How does a small protein grip a surface that is oily in some places and charged in others? The site on this bacterial transcriptional repressor mixes exposed hydrophobic side chains with acids, bases and bare loop backbone, so a binder must cover the oily parts while finding partners for the polar groups it takes away from water.

Target sequence: MSIHITPKRQQILDVLKANTGTLSVANISQKLPNIDLVTIYRNLNLFVKEKLIKQVHLGAGEAQYEYQDKLHHHAVCTDCHKVIHFAAPDEKIRKLLGLSNFQVNELEVTVRGICDHSE

Starting binder, an 87-residue minibinder: DDDDDKDLIKHKRQIVFTFKDKNGNTITITITIIFFRNEKTGEYELAMVTIYIEITDENGNTITIYLDLYQGLSDKQKDEVIELAQQ

A model of the two together, with the target as the first chain:
Amino acid sequence: MSIHITPKRQQILDVLKANTGTLSVANISQKLPNIDLVTIYRNLNLFVKEKLIKQVHLGAGEAQYEYQDKLHHHAVCTDCHKVIHFAAPDEKIRKLLGLSNFQVNELEVTVRGICDHSE
Amino acid sequence: DDDDDKDLIKHKRQIVFTFKDKNGNTITITITIIFFRNEKTGEYELAMVTIYIEITDENGNTITIYLDLYQGLSDKQKDEVIELAQQ
Repeated sequence: MSIHITPKRQQILDVLKANTGTLSVANISQKLPNIDLVTIYRNLNLFVKEKLIKQVHLGAGEAQYEYQDKLHHHAVCTDCHKVIHFAAPDEKIRKLLGLSNFQVNELEVTVRGICDHSE
Repeated sequence: DDDDDKDLIKHKRQIVFTFKDKNGNTITITITIIFFRNEKTGEYELAMVTIYIEITDENGNTITIYLDLYQGLSDKQKDEVIELAQQ
């Protein structure tokens, strides 16, 4: 990790870690009323640059943010369209891909198939 | 913890274009610029630049593309974006 984690940076990062979904800047600011809004933007930009968090787009509005967690892979049922989030050992998958001379910054696996549903 | 940061006020600007391409697709481009301006000094700091593109075909099928440009901007380019946003 090439950045210093100051107390303010850790507070912002902890808000993102504690949430299972995406957060807007407004959501983060509400949880951290003593941190200036500009400081939140500065640190979110830094965290995105350092790959600690993911920037998420949900339409024409401002981006939202989420902490990179281990449950970021998806299994989609092609019959009932249920989406299952699952964890997998990202480093083992990265090695399996065999991409030498290429830095993989993000790995997201989606599988499509039929779930064990009783519809 | 920076005394000047309390004087920095958020400003948001959006610029929207809509046009049709040669194939009859409707293309809507939304550029969102967020910057902070120190209301006492007039100094400013760019916080976000995004481009959101929505392409809708004649049947209503839609593709969206999202580009965050902030990470790739030089300091000079950041100043240029803020100048544009203030027009």

All structures and effects on binding described here come from computer prediction, not from experiments. Each round applies mutations to the best binder so far, called the parent sequence, and is judged against it. Mutations are always in the binder.

What happens when K12L in the first strand is combined with E45R in the third?

The variant ranks lower. In the parent sequence, binder E45 forms a salt bridge with target R42, while binder K12 only grazes target E62. An arginine facing an arginine could well be repulsive, but the variant has no reliable pose, and neither mutation is tested alone.

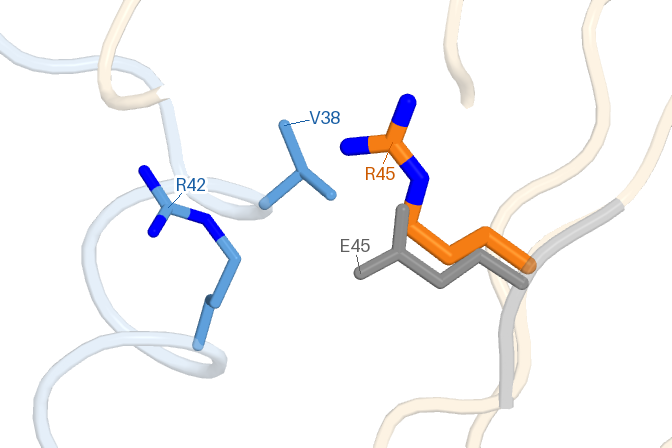
E45R near target V38 and R42, with the old side chain gray, the new one orange and target residues blue. Here and below, any dashes link polar atoms that lie close in one sampled model; the description keeps to bonds found in a majority of the models.

And if E45R is paired with Q14L, also in the first strand?

Predicted binding is again weaker. Binder Q14 normally hydrogen-bonds to the backbone of target A60, which a leucine side chain cannot do. The model cannot place this variant with confidence either. Suspicion falls on the shared E45R, although both partner mutations may contribute.

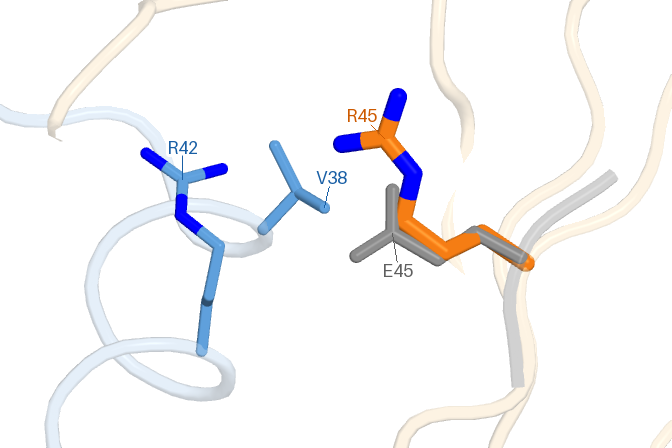
E45R beside target V38 and R42.

What does D68N do in the fourth strand?

The ranking is about the same. The aspartate rests against target Q55, whereas the neutral asparagine hydrogen-bonds to target Q55 and E106. Elsewhere, binder Y66 gains a hydrogen bond to target H57 and binder Q14 loses its bond to target A60. New hydrogen bonds need not add up to a net gain.

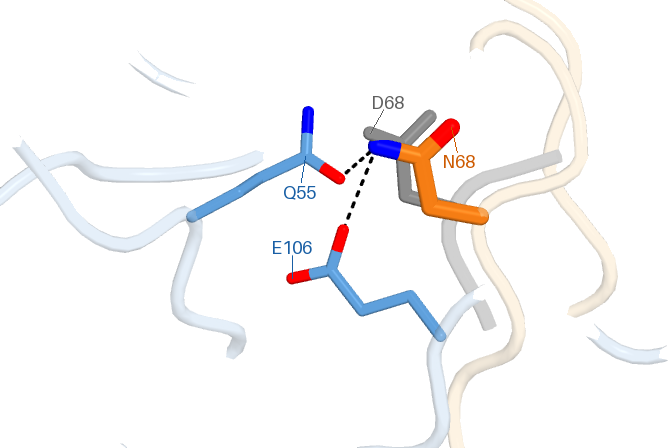
D68N with target Q55 and E106, the old binder laid onto the new pose.

How does the binder respond to A47S in the third strand with Y70D in a loop?

Little change in affinity is expected. The serine keeps the alanine's backbone hydrogen bond to target N45 but not its packing against target Y41, and the aspartate gives up the tyrosine's contact with target N45. Near the binder's N-terminus, D2 picks up target T6 and K8 as D5 releases target D36 and V38. These changes may offset one another.

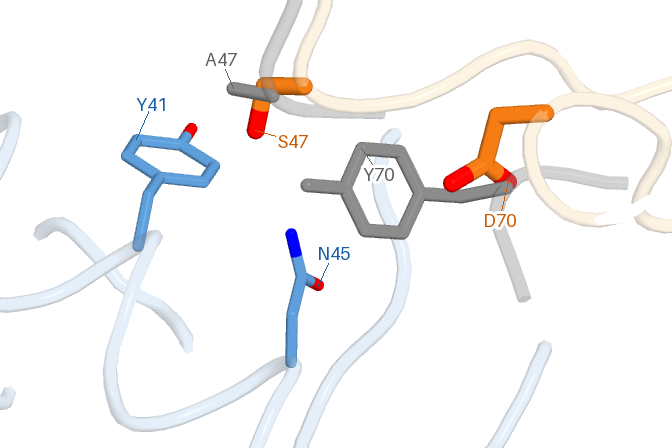
A47S and Y70D with target Y41 and N45.

What about two aromatics near the N-terminus, D1F and D5W?

This pair is predicted to diminish binding. Binder D5, in the first helix, lies against target D36 and V38 and forms a salt bridge with target R42. Tryptophan keeps only the D36 contact, and phenylalanine at position 1 finds no lasting partner. The lost salt bridge is a plausible cause, though the mutations are not separated.

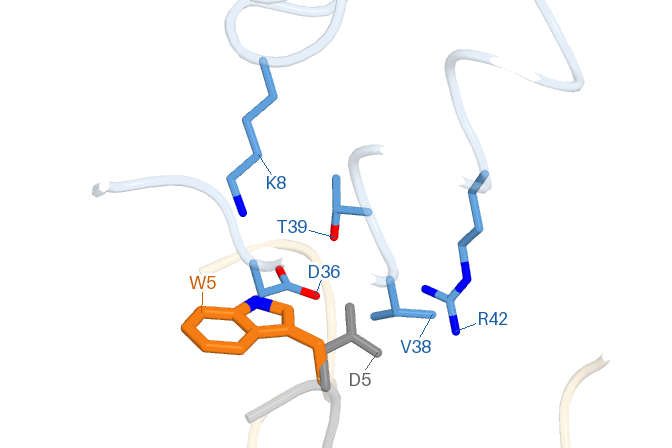
D5W among target K8, D36, V38, T39 and R42.

Where does D5E together with D68N leave the design?

It ranks about level with the parent sequence. The glutamate preserves the salt bridge to target R42 while moving away from the like-charged target D36, and the asparagine hydrogen-bonds to target Q55. The pose also shifts, costing binder K10 and I34 their contacts with target E62, and binder Q14 its bond to target A60.

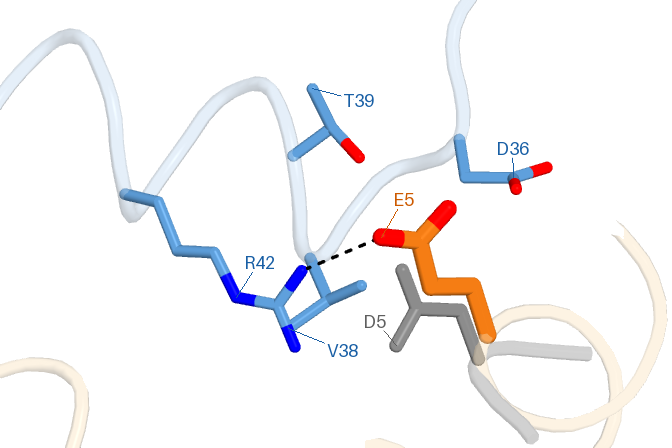
D5E with target D36, V38, T39 and R42, the old binder laid onto the new pose.

What comes of the loop mutation Y70K?

It is expected to reduce affinity. The tyrosine lies against target N45, which the lysine hardly reaches, and binder D68 loses touch with target Q55, although binder K12 and Y66 gain polar contacts. Since aspartate was tolerated here alongside A47S, losing the ring is probably not the whole story. A positive charge may sit poorly near a target helix bearing R42 and K49.

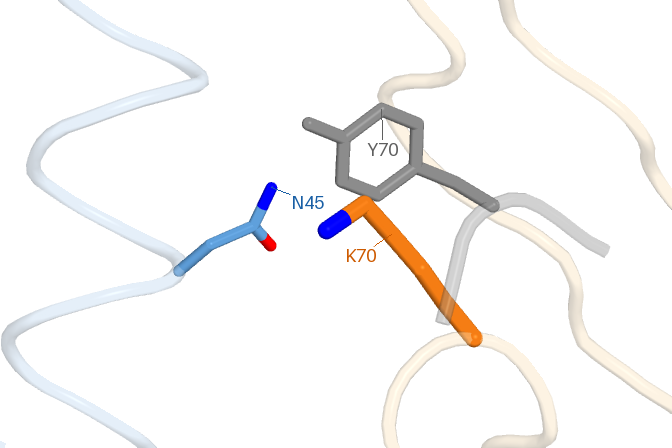
Y70K next to target N45.

How does Y66S fare in the fourth strand?

Predicted binding is stronger, and this variant becomes the parent sequence. Serine touches target H57 just as tyrosine did, and binder K12 now settles against target E62. The smaller side chain may let the surfaces fit together more easily, but the contacts offer only a partial explanation.

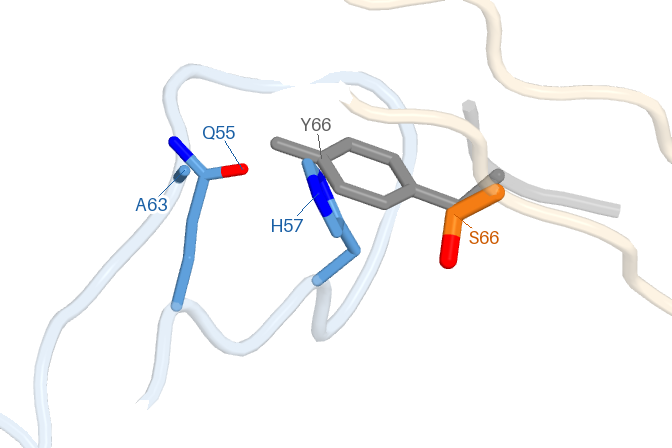
Y66S with target Q55, H57 and A63.

What follows from F36L in the second strand plus Y52T in the third?

The variant ranks far lower. Binder F36 covers the hydrophobic patch of target L37, V38 and Y41, while binder Y52 lies across target G59 and A60, where the loop offers little besides backbone. Smaller side chains would probably leave both areas poorly covered. No dependable pose emerges, and the cost cannot be divided between the mutations.

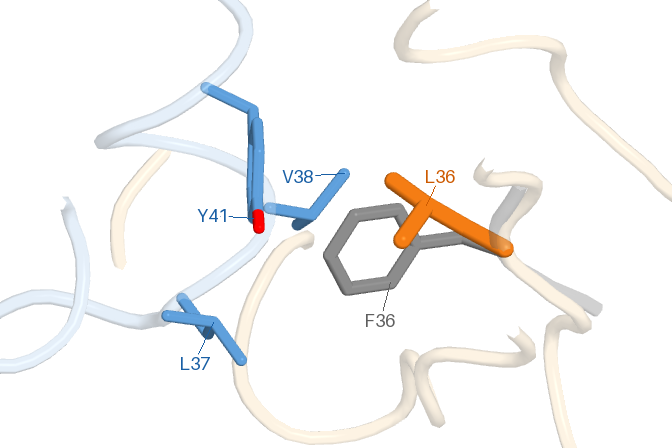
F36L with target L37, V38 and Y41, the variant laid onto the earlier design's pose.

What is the effect of E45Q?

It is predicted to diminish binding. Glutamine has nearly the shape of glutamate and still hydrogen-bonds to target R42, but the salt bridge is gone. This single mutation suggests that the negative charge itself matters, in keeping with both E45R rounds.

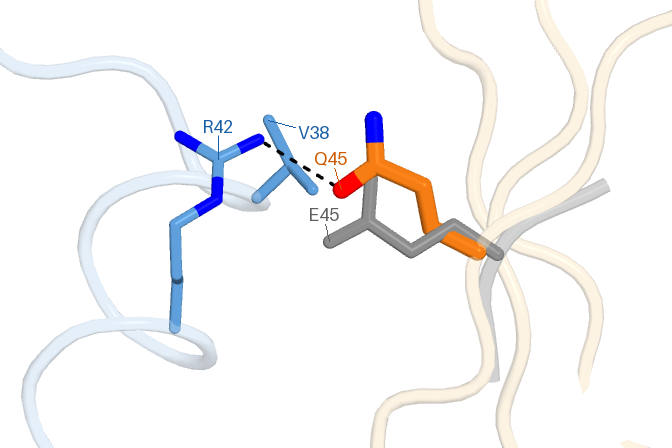
E45Q facing target V38 and R42.

How do L8M in the first strand and M48E in the third work together?

They are expected to enhance affinity, and both enter the parent sequence. Methionine at position 8 touches target V38 as leucine did. Glutamate at 48 keeps the contact with target A63 and adds a hydrogen bond to its backbone, while binder Y52 reaches target H57. Satisfying an exposed backbone group is an attractive explanation, but L8M may share the credit.

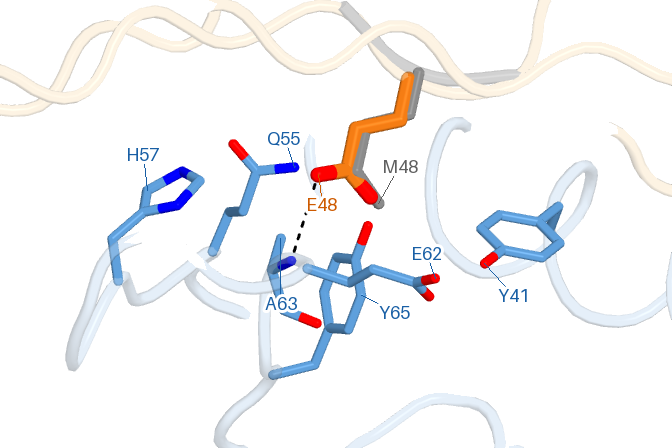
M48E among target Y41, Q55, H57, E62, A63 and Y65.

What if that charge is reversed with E48K?

Predicted binding is much weaker. Lysine hydrogen-bonds to target Q55 and Y65 but drops the bond to the backbone of target A63. Binder K10 and K12 also both lose their salt bridges with target E62. A third lysine in this area may upset the charge network, which the earlier neutral methionine did not.

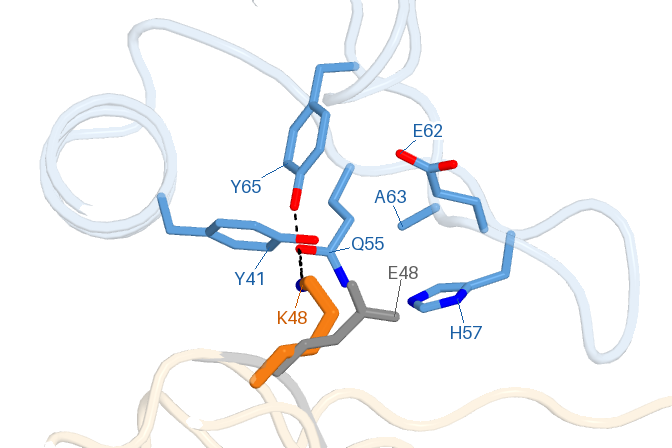
E48K among target Y41, Q55, H57, E62, A63 and Y65.

What do two added hydroxyls, F36Y and A47S, bring?

The design ranks far lower, and its pose becomes uncertain. In the parent sequence, both positions press against target Y41, and binder F36 also meets target L37 and V38. A47S was tolerated in another pairing, so F36Y is the likelier cause, perhaps because it pushes a polar group into an oily patch.

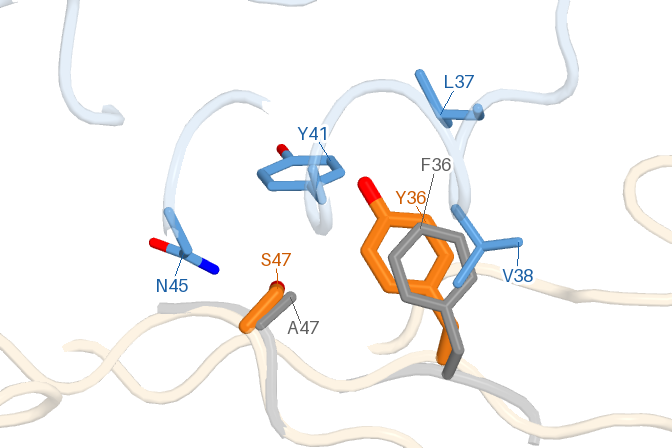
F36Y and A47S with target L37, V38, Y41 and N45, the variant laid onto the earlier design's pose.

What about D2S near the N-terminus with A47M?

Predicted binding is essentially unchanged. Methionine keeps the alanine's contact with target Y41 and backbone bond to target N45, and extends to target R42, while binder Y52 slips off target H57. Position 2 had only a glancing contact to lose. There seems to be room at 47, but no clear reward for filling it.

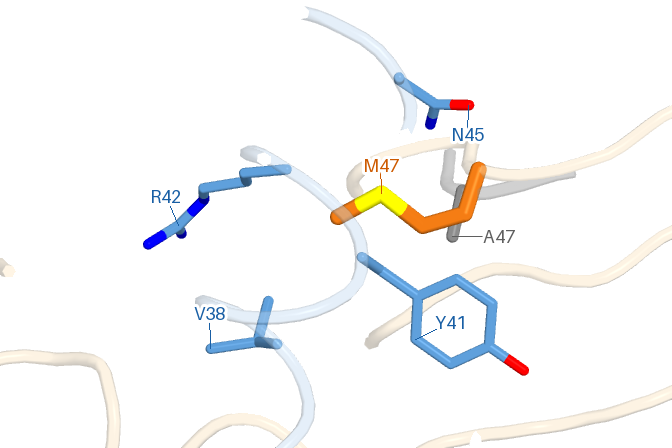
A47M with target V38, Y41, R42 and N45.

How does A47L do alongside the loop mutation Q71G?

This combination ranks lower. Leucine makes the same contacts as methionine did, but glycine removes binder Q71's hydrogen bond to the backbone of target N45 and its packing against target V48 and K49. Binder T32 gains a bond to target A60, while binder E48 ends up near the like-charged target E62. Losing the glutamine is the more likely cause, though it is not isolated.

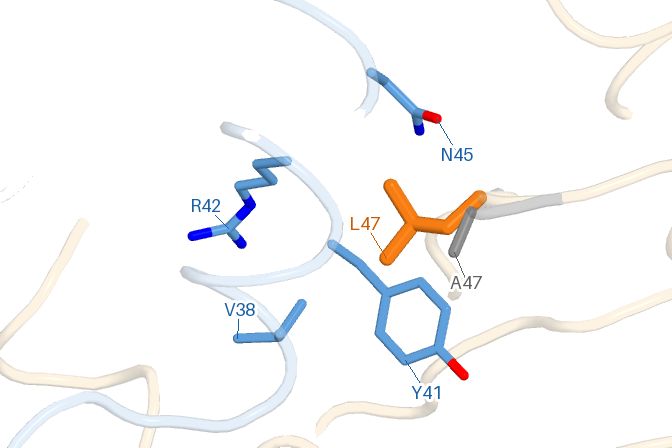
A47L with target V38, Y41, R42 and N45.

And D5E combined with A47V?

Affinity is expected to stay about the same. Binder D5 touches only target V38 in the current parent sequence. Glutamate adds a hydrogen bond to target T39 and a salt bridge with target R42, but also approaches the negative target D36, which may cancel the benefit. Valine reproduces the alanine's contacts.

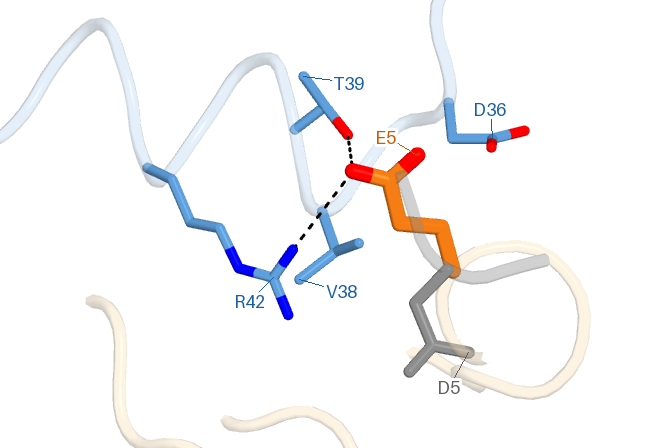
D5E with target D36, V38, T39 and R42, the old binder laid onto the new pose.

What happens with the fourth-strand neighbors L67K and D68N?

The pair is predicted to boost binding and is carried forward. Asparagine adds a hydrogen bond to target Q55, and lysine just brushes target H57, where leucine had no lasting contact. D68N made little difference in an earlier parent sequence, so the gain may depend on L67K or on the mutations adopted since. The contacts do not settle which.

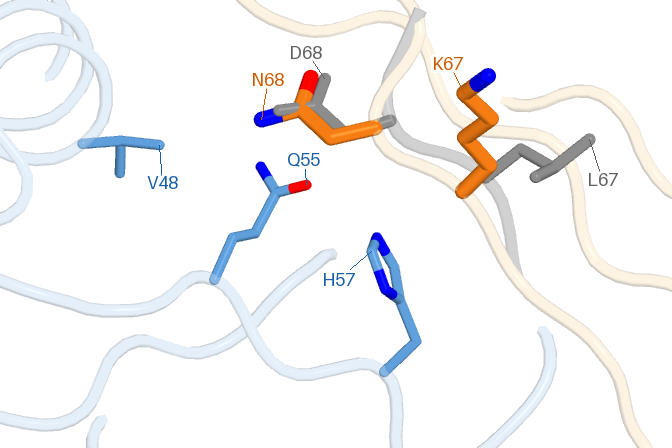
L67K and D68N near target V48, Q55 and H57.

How does the same strand take S66K and K67P?

They are expected to reduce affinity sharply. Binder S66 by now hydrogen-bonds to target H57, and lysine bonds to that residue's backbone instead. Proline makes no steady contact, and binder N68 loses its packing against target Q55. Lacking a backbone NH, proline may distort the strand, though renewed bulk at 66 could also hurt.

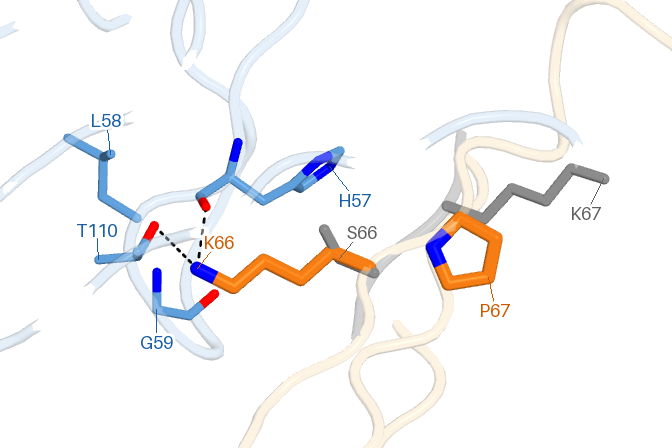
S66K and K67P near target H57, L58, G59 and T110, the old binder laid onto the new pose.

What do F17R in the first strand and E58P in a loop change?

The ranking hardly moves, and the parent sequence stays. Neither position holds a contact with the target before or after, which probably explains why such drastic chemical changes count for so little.

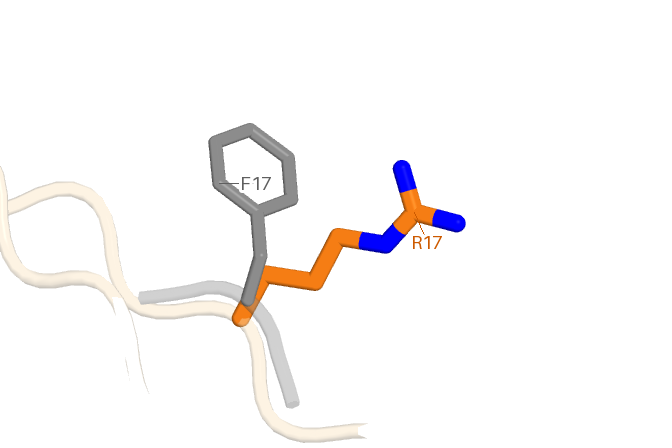
F17R, with no target residue close enough to be drawn.

Which design comes out best overall?

It is the one carrying L8M, M48E, Y66S, L67K and D68N. It ranks far higher than the starting binder, and its interface is predicted with confidence.

Final sequence: DDDDDKDMIKHKRQIVFTFKDKNGNTITITITIIFFRNEKTGEYELAEVTIYIEITDENGNTITISKNLYQGLSDKQKDEVIELAQQ

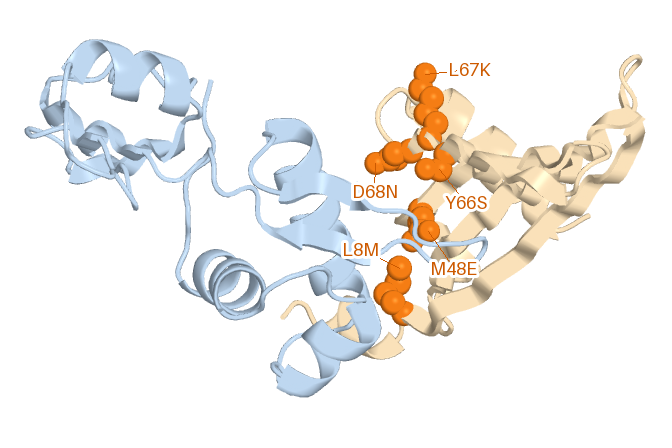
The final complex, with the target pale blue, the binder pale orange and side chains that differ from the start as orange spheres.

What does this target want from a binder?

The predictions favor a hydrophobic center with well-matched polar groups around it. Binder F36, flanked by M8 and I34, covers target L37, V38 and Y41, and binder Y52 lies over target G59 and A60, although the evidence for both aromatics comes from paired mutations. An acid at binder position 45 suits target R42, with support from another at 5, while binder K10 and K12 pair with target E62.

Hydrogen-bonding side chains complete the favored design: binder E48, Q14 and Q71 reach the backbone of target A63, A60 and N45 respectively, a small serine at 66 meets target H57, and asparagine at 68 meets target Q55. Position 47 appears to accept several side chains. The predictions argue against removing the charge at 45 or putting lysine at 48 or 70 and, less directly, against leucine or tyrosine at 36, tryptophan at 5, glycine at 71 and proline in the fourth strand.